# Editing a nanobody against DNA-binding protein HU-beta

Target, DNA-binding protein HU-beta: MMNKAELLSTVAERAAMSKKDTARVVDTLMDTIAEALAKGEKVQLVGFGNFEVRERSARKGRNPQTGEEIQIQASKTPAFKPGKALKEKVV

Starting nanobody, numbered sequentially rather than by an antibody scheme: QVQLVESGGGSVQAGGSLRLSCAASGQTDDIYRLGWFRQAPGKEREGVAALIPVLGSTYYADSVKGRFTVSLDNAKNTVYLQMNSLKPEDTALYYCAALEPGRGFTPVFEGFDYWGQGTQVTVSA

Computed backbone of the complex, before any changes:
Amino acid sequence: MMNKAELLSTVAERAAMSKKDTARVVDTLMDTIAEALAKGEKVQLVGFGNFEVRERSARKGRNPQTGEEIQIQASKTPAFKPGKALKEKVV
Amino acid sequence: QVQLVESGGGSVQAGGSLRLSCAASGQTDDIYRLGWFRQAPGKEREGVAALIPVLGSTYYADSVKGRFTVSLDNAKNTVYLQMNSLKPEDTALYYCAALEPGRGFTPVFEGFDYWGQGTQVTVSA
């Protein structure tokens, strides 16, 4: 298992960059993606994958424990759709 | 090591304005996010405004949106909080805080590493 600290160290070493500069770049990357998604925009990294917002419409449902009709509110969730090149790496 | 020093606090009547300043010194390259927090007597400290310098992005608590503006003067390493339309509920000790890069993806007002001593803002009815 690789956590964020291990990933940053590995990237810094391979890119011949300091850990501090690498951490700043990675933080900026994640925040830039998050801000684009907050605006409803997609972030497309061709081959690697797309970051996007998935929406569910408001609808009616039923509480499976009580049987009562409930209102299910509209929702948004961030999602990642892997690209072909990334999928092929795990075959 | 980053040092943060707030100034500009004071007393003002409701509806008035104040501008707080926070001068950053030391290893200011270790700053990724800057924030303003406040703590009223008997209450928990809460986030007020935040800014990410490299992006120019700003974030605000709902209670201050439209009234407060955070900004940065890069040449002076100084962050400002312009507080307009002040209410008695804004009375608190206001803190400047800074977050280092690489601390993980965190909510906007969590995980700050460095804190100032605070400057008092008092808003009378």

All structures and binding effects described here were predicted by computation, and none was measured at the bench.

## 1. Tyr59Phe

Tyr59Phe, in the nanobody's CDR2, was predicted to be neutral, so the starting design remained the running best. Tyr59 had formed a hydrogen bond with the target's Glu35. Phenylalanine, which keeps the ring but lacks the hydroxyl, made no lasting contact with the target, suggesting that this bond contributed little.

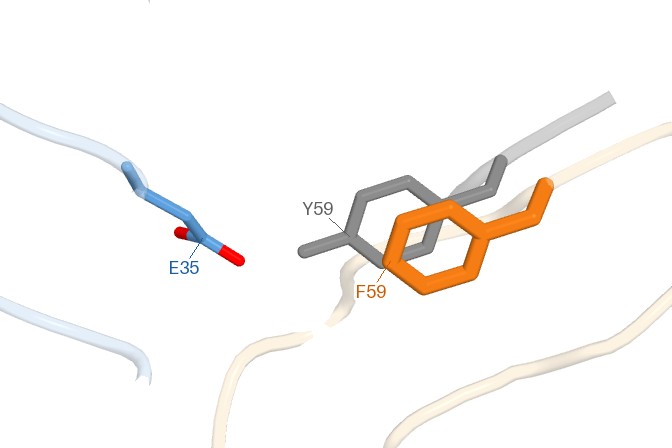
Tyr59Phe beside target Glu35, with the old side chain in gray, the new one in orange and the target residue in blue. Each close-up shows one of several predicted models, with close polar atoms joined by dashes; the discussion ignores those that don't recur across predictions.

## 2. Glu100Phe/Pro101Val

The CDR3 pair Glu100Phe/Pro101Val outperformed the starting design in silico and became the running best. Position 100 only grazed target Asp27 before and after, and Val101 lay against target Ala23 and Arg24 as proline had. The binder's Phe105 gained packing against target Asp31. Removing a negative charge near Asp27 or freeing the backbone from proline may have helped, but neither edit was tested alone.

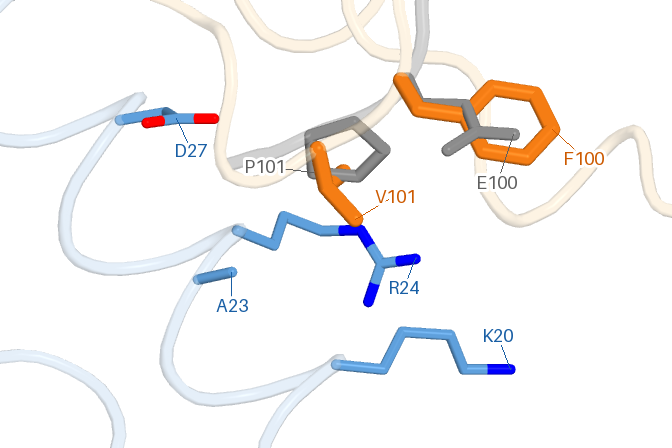
Glu100Phe/Pro101Val with target Lys20, Ala23, Arg24 and Asp27.

## 3. Leu55Asp/Arg103Ile

Leu55Asp/Arg103Ile ranked far lower than the running best and was dropped. Leu55 in CDR2 had rested against target Asp31, while Arg103 in CDR3 had brushed target Lys4 and Asp27. The candidate could not be placed reliably on the target, leaving its contacts unknown. Adding a carboxylate and removing a positive charge beside these aspartates plausibly made the electrostatics less favorable.

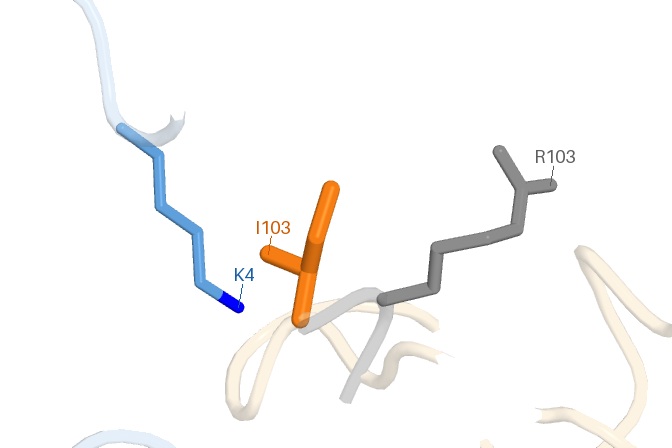
Arg103Ile near target Lys4, with the candidate superimposed on the earlier design's pose.

## 4. Tyr32Trp/Ser57Phe

Tyr32Trp/Ser57Phe was expected to reduce affinity and was not kept. In CDR1, Tyr32 had packed against target Asp27, Thr28 and Asp31, hydrogen bonding to Asp31 and the Asp27 backbone. In CDR2, Ser57 had bonded to target Glu35. No dependable binding arrangement emerged for the candidate. Both edits removed a hydroxyl and added bulk, either of which could have disturbed these polar contacts.

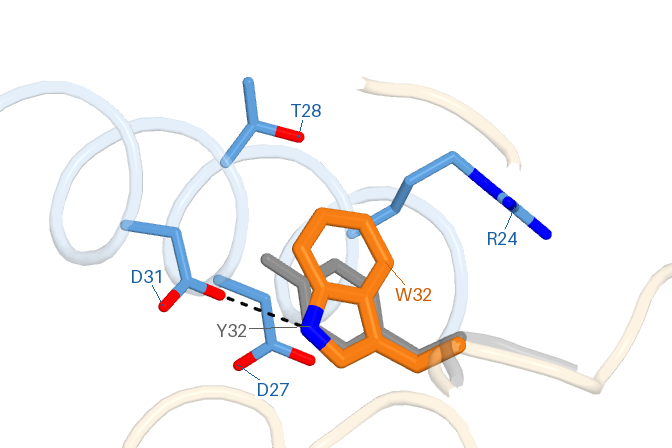
Tyr32Trp alongside target Arg24, Asp27, Thr28 and Asp31.

## 5. Pro53Val

Pro53Val was predicted to be beneficial and joined Glu100Phe/Pro101Val in the running best. Neither proline nor valine at this CDR2 position held a steady contact with the target, but the neighboring binder residue Ile52 began to pack against target Asp31. The benefit was therefore probably indirect, perhaps because the loop could settle differently without the proline ring restricting its backbone.

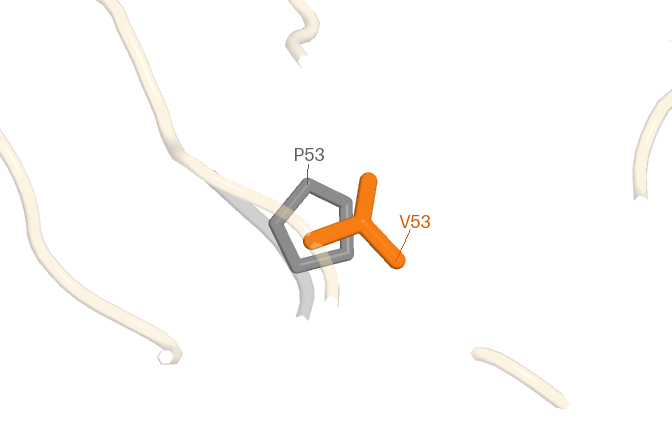
Pro53Val, with no target residue near enough to be drawn.

## 6. Asp30Gln/Leu55Ser

Asp30Gln/Leu55Ser underperformed badly in silico, leaving the running best unchanged. In CDR1, the salt bridge from Asp30 to target Lys20 gave way to simple packing by glutamine. Leu55 had leaned on target Thr28 and Asp31, whereas the smaller, polar serine found no stable contact.

Elsewhere, the binder's Gly104 lost its backbone hydrogen bond to target Lys4. Binder Asp29 took up a salt bridge with Lys20 and binder Val54 reached target Arg24, but these gains apparently did not compensate.

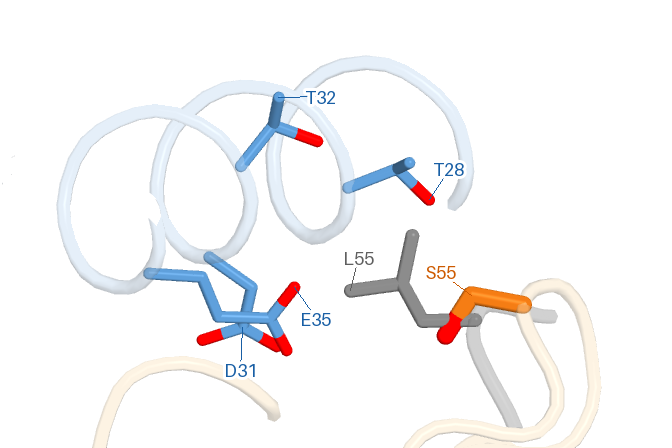
Leu55Ser with target Thr28, Asp31, Thr32 and Glu35.

## 7. Leu55Gly/Val101Tyr

Leu55Gly/Val101Tyr was predicted to impair binding severely and was discarded. Glycine removed the side chain that had covered target Thr28 and Asp31, and tyrosine put a large ring where valine had met target Ala23 and Arg24. The modelled complex was too uncertain to interpret, so lost packing in CDR2 and crowding in CDR3 both remained possible causes.

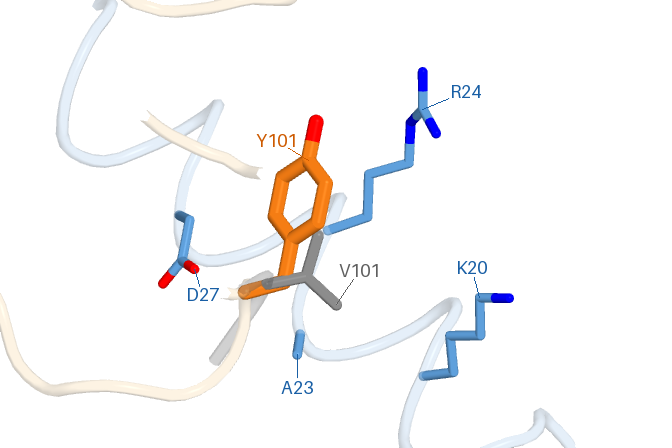
Val101Tyr among target Lys20, Ala23, Arg24 and Asp27.

## 8. Ser57Asp/Gly102Thr

With Ser57Asp/Gly102Thr, the candidate ranked much lower, and the running best stood. Ser57 had hydrogen bonded to target Glu35, and the Gly102 backbone to target Lys4 and Asp27. The new contacts could not be established. Aspartate might have repelled Glu35, while a branched threonine might have kept the CDR3 backbone from approaching the target as closely as glycine allowed.

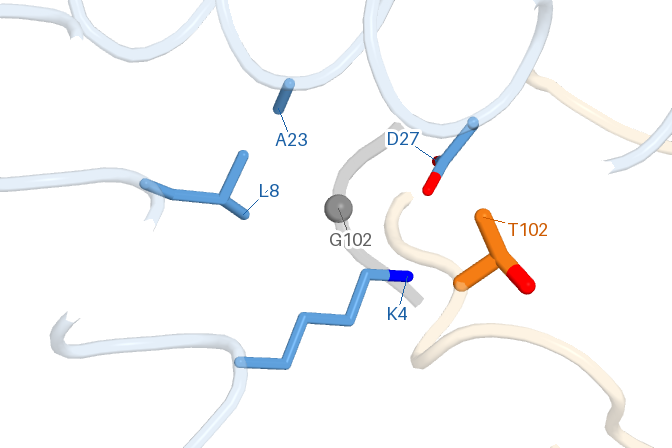
Gly102Thr overlaid on the earlier design's pose, with target Lys4, Leu8, Ala23 and Asp27.

## 9. Tyr32Lys/Leu55Ile

Tyr32Lys/Leu55Ile was expected to reduce affinity sharply and was set aside. Tyr32 and Leu55 had both packed against target Thr28 and Asp31, and their replacements yielded no trustworthy structure of the complex. Lysine offered a charge complementary to target Asp27 and Asp31, but probably could not reproduce tyrosine's combination of a flat ring and a well-placed hydroxyl. Isoleucine's different branching may also have cost packing.

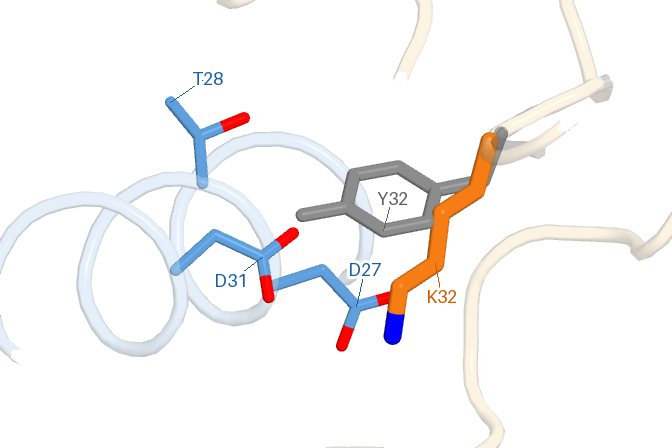
Tyr32Lys next to target Asp27, Thr28 and Asp31.

## 10. Val101Leu/Gly102His

Val101Leu/Gly102His was predicted to be strongly deleterious and was not carried forward. Leu101 still touched target Arg24 but lost valine's contact with Ala23. His102 retained the backbone hydrogen bond to target Lys4 but not the one to Asp27, and the binder's Gly104 lost its backbone bonds to both. Together, the larger side chains seem to have shifted CDR3 away from Asp27, although their separate effects were not resolved.

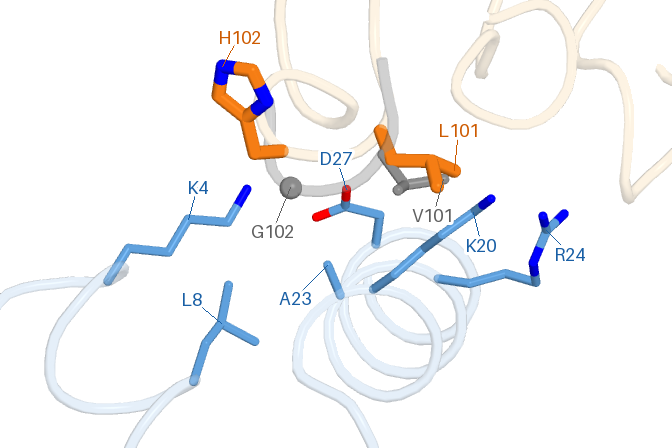
Val101Leu/Gly102His with target Lys4, Leu8, Lys20, Ala23, Arg24 and Asp27.

## 11. Val54Asp/Gly102Arg

The candidate carrying Val54Asp/Gly102Arg underperformed by a wide margin in silico and was rejected. Val54 in CDR2 had sat against target Thr28, and Gly102 had bonded to target Lys4 and Asp27 through its backbone. Without a credible pose, the cause could only be inferred. Aspartate introduced a charge at a packing site, and arginine may have been too bulky to benefit from the nearby Asp27.

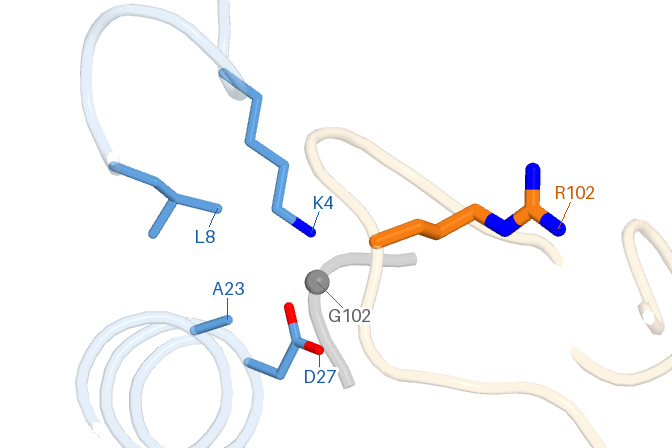
Gly102Arg placed on the earlier design's pose, near target Lys4, Leu8, Ala23 and Asp27.

## 12. Ser57Asn/Val101Trp

Ser57Asn/Val101Trp was predicted to impair binding greatly, so neither edit was retained. The original residues had contacted target Glu35 from position 57 and target Ala23 and Arg24 from position 101, but the candidate's placement was unreliable. Asparagine could in principle still donate a hydrogen bond, though with a different reach. Tryptophan may have exceeded the space that valine occupied against the helix.

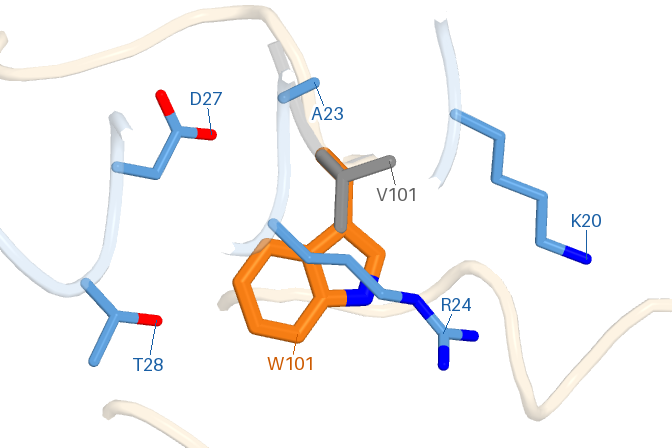
Val101Trp beside target Lys20, Ala23, Arg24, Asp27 and Thr28.

## 13. Tyr32Leu/Tyr59Glu

Tyr32Leu/Tyr59Glu ranked far lower and did not replace the running best. No clear binding mode was found. Leucine had no hydroxyl to continue Tyr32's hydrogen bonds to target Asp31 and the Asp27 backbone, and Glu59 put an acid where tyrosine had bonded to target Glu35. Since losing the Tyr59 hydroxyl had earlier been neutral, any penalty at that position more likely came from charge repulsion or loss of the ring.

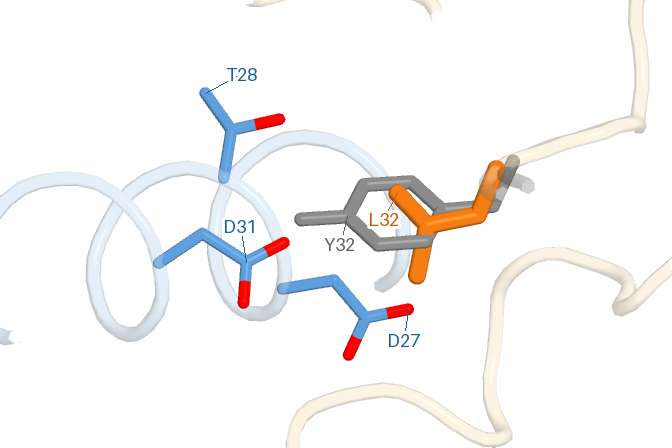
Tyr32Leu with target Asp27, Thr28 and Asp31.

## 14. Val101Tyr

On its own, Val101Tyr was predicted to be deleterious, and valine stayed. Tyrosine kept the packing against target Ala23 and Arg24 and extended it to Asp27. However, binder Gly102 lost its backbone hydrogen bond to target Lys4, and binder Gly104 lost its bonds to Lys4 and Asp27. The ring apparently gained contact by displacing the rest of the loop, with no new hydrogen bond in return. The drop was smaller than for Leu55Gly/Val101Tyr, implying that Leu55Gly had added its own cost.

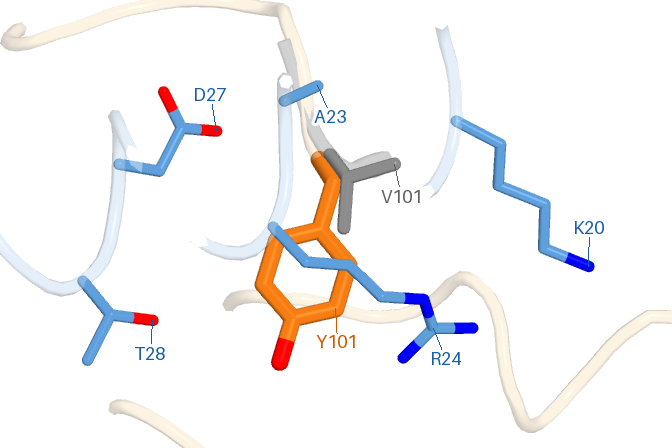
Val101Tyr alongside target Lys20, Ala23, Arg24, Asp27 and Thr28.

## 15. Arg103Glu/Gly104Val

Arg103Glu/Gly104Val was expected to reduce affinity steeply, and the running best was kept. Arg103 had only skimmed target Lys4 and Asp27, while the Gly104 backbone had hydrogen bonded to both. The new residues could not be positioned with confidence. Reversing the charge near Asp27 may have been unfavorable, or the beta-branched valine may have resisted the backbone shape this part of CDR3 required.

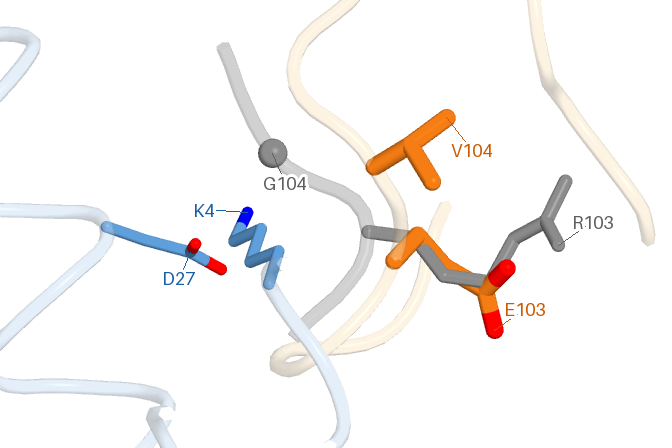
Arg103Glu/Gly104Val superimposed on the earlier design's pose, with target Lys4 and Asp27.

## 16. Gly104Asn/Phe105Tyr

Gly104Asn/Phe105Tyr was predicted to improve binding greatly and became the running best. Phe105 had packed against target Met30, Asp31 and Ala34. Tyr105 gave up Ala34, kept the others and added a hydrogen bond to Asp31. Asn104 lost glycine's backbone bonds to target Lys4 and Asp27 and only grazed Lys4, which now bonded to the backbone of binder Arg103 instead of Gly102.

The new bond to Asp31 offered a plausible explanation. However, asparagine tolerates glycine-like backbone angles better than valine does and may have helped reshape the loop, so the credit belonged to the pair.

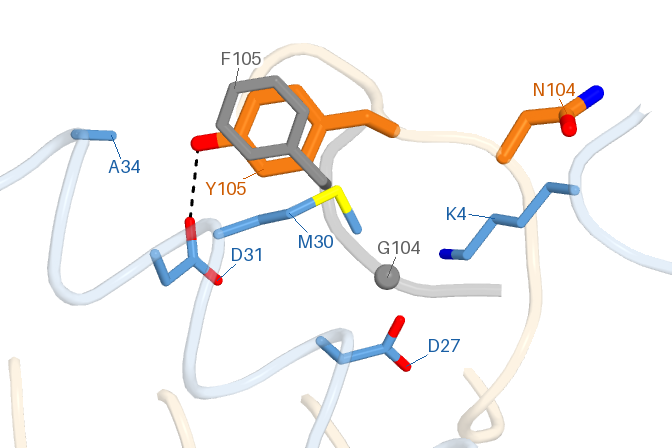
Gly104Asn/Phe105Tyr with target Lys4, Asp27, Met30, Asp31 and Ala34.

## The final design and what the predictions favored

The best design overall was candidate 16, which carried Pro53Val/Glu100Phe/Pro101Val/Gly104Asn/Phe105Tyr. It ranked far higher than the starting nanobody, and its interface was predicted with confidence.

Final sequence: QVQLVESGGGSVQAGGSLRLSCAASGQTDDIYRLGWFRQAPGKEREGVAALIVVLGSTYYADSVKGRFTVSLDNAKNTVYLQMNSLKPEDTALYYCAALFVGRNYTPVFEGFDYWGQGTQVTVSA

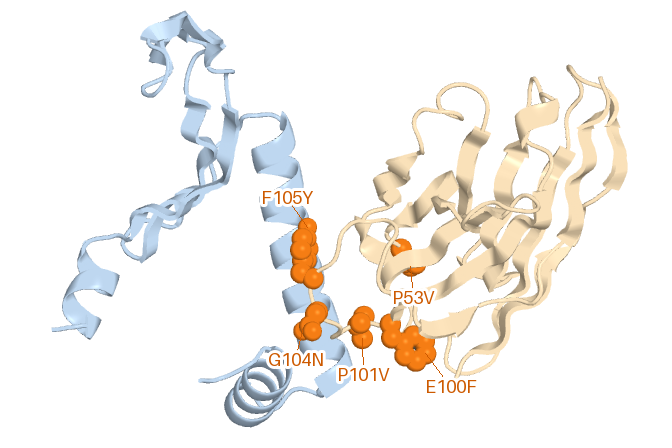
The whole final complex, with the target in pale blue, the binder in pale orange and the side chains that differ from the start as orange spheres.

The predictions favored a binder that met the target's acidic helical face, formed by Asp27, Asp31 and Glu35, with neutral hydrogen bond donors and close packing. Binder Tyr32 and Tyr105 each brought a ring and a hydroxyl to Asp31. Binder Ser57 and Tyr59 bonded to Glu35, although the Tyr59 hydroxyl appeared dispensable. In CDR2, the aliphatic Ile52, Val54 and Leu55 covered target Thr28 and Asp31, with valine preferred to proline at position 53. At the basic end of the site, binder Asp30 paired with target Lys20, and the binder's Asp29 backbone bonded to target Arg24.

In CDR3, the predictions favored a compact valine at 101 against target Ala23 and Arg24, followed by glycine at 102, with the loop backbone bonding to target Asp27 and Lys4. They argued against bulk at 101 or 102, replacing Tyr32, shrinking Leu55, and adding carboxylates opposite the acidic face. Of those warnings, only the one against tyrosine at 101 rested on a single edit, while the rest were inferred from paired edits.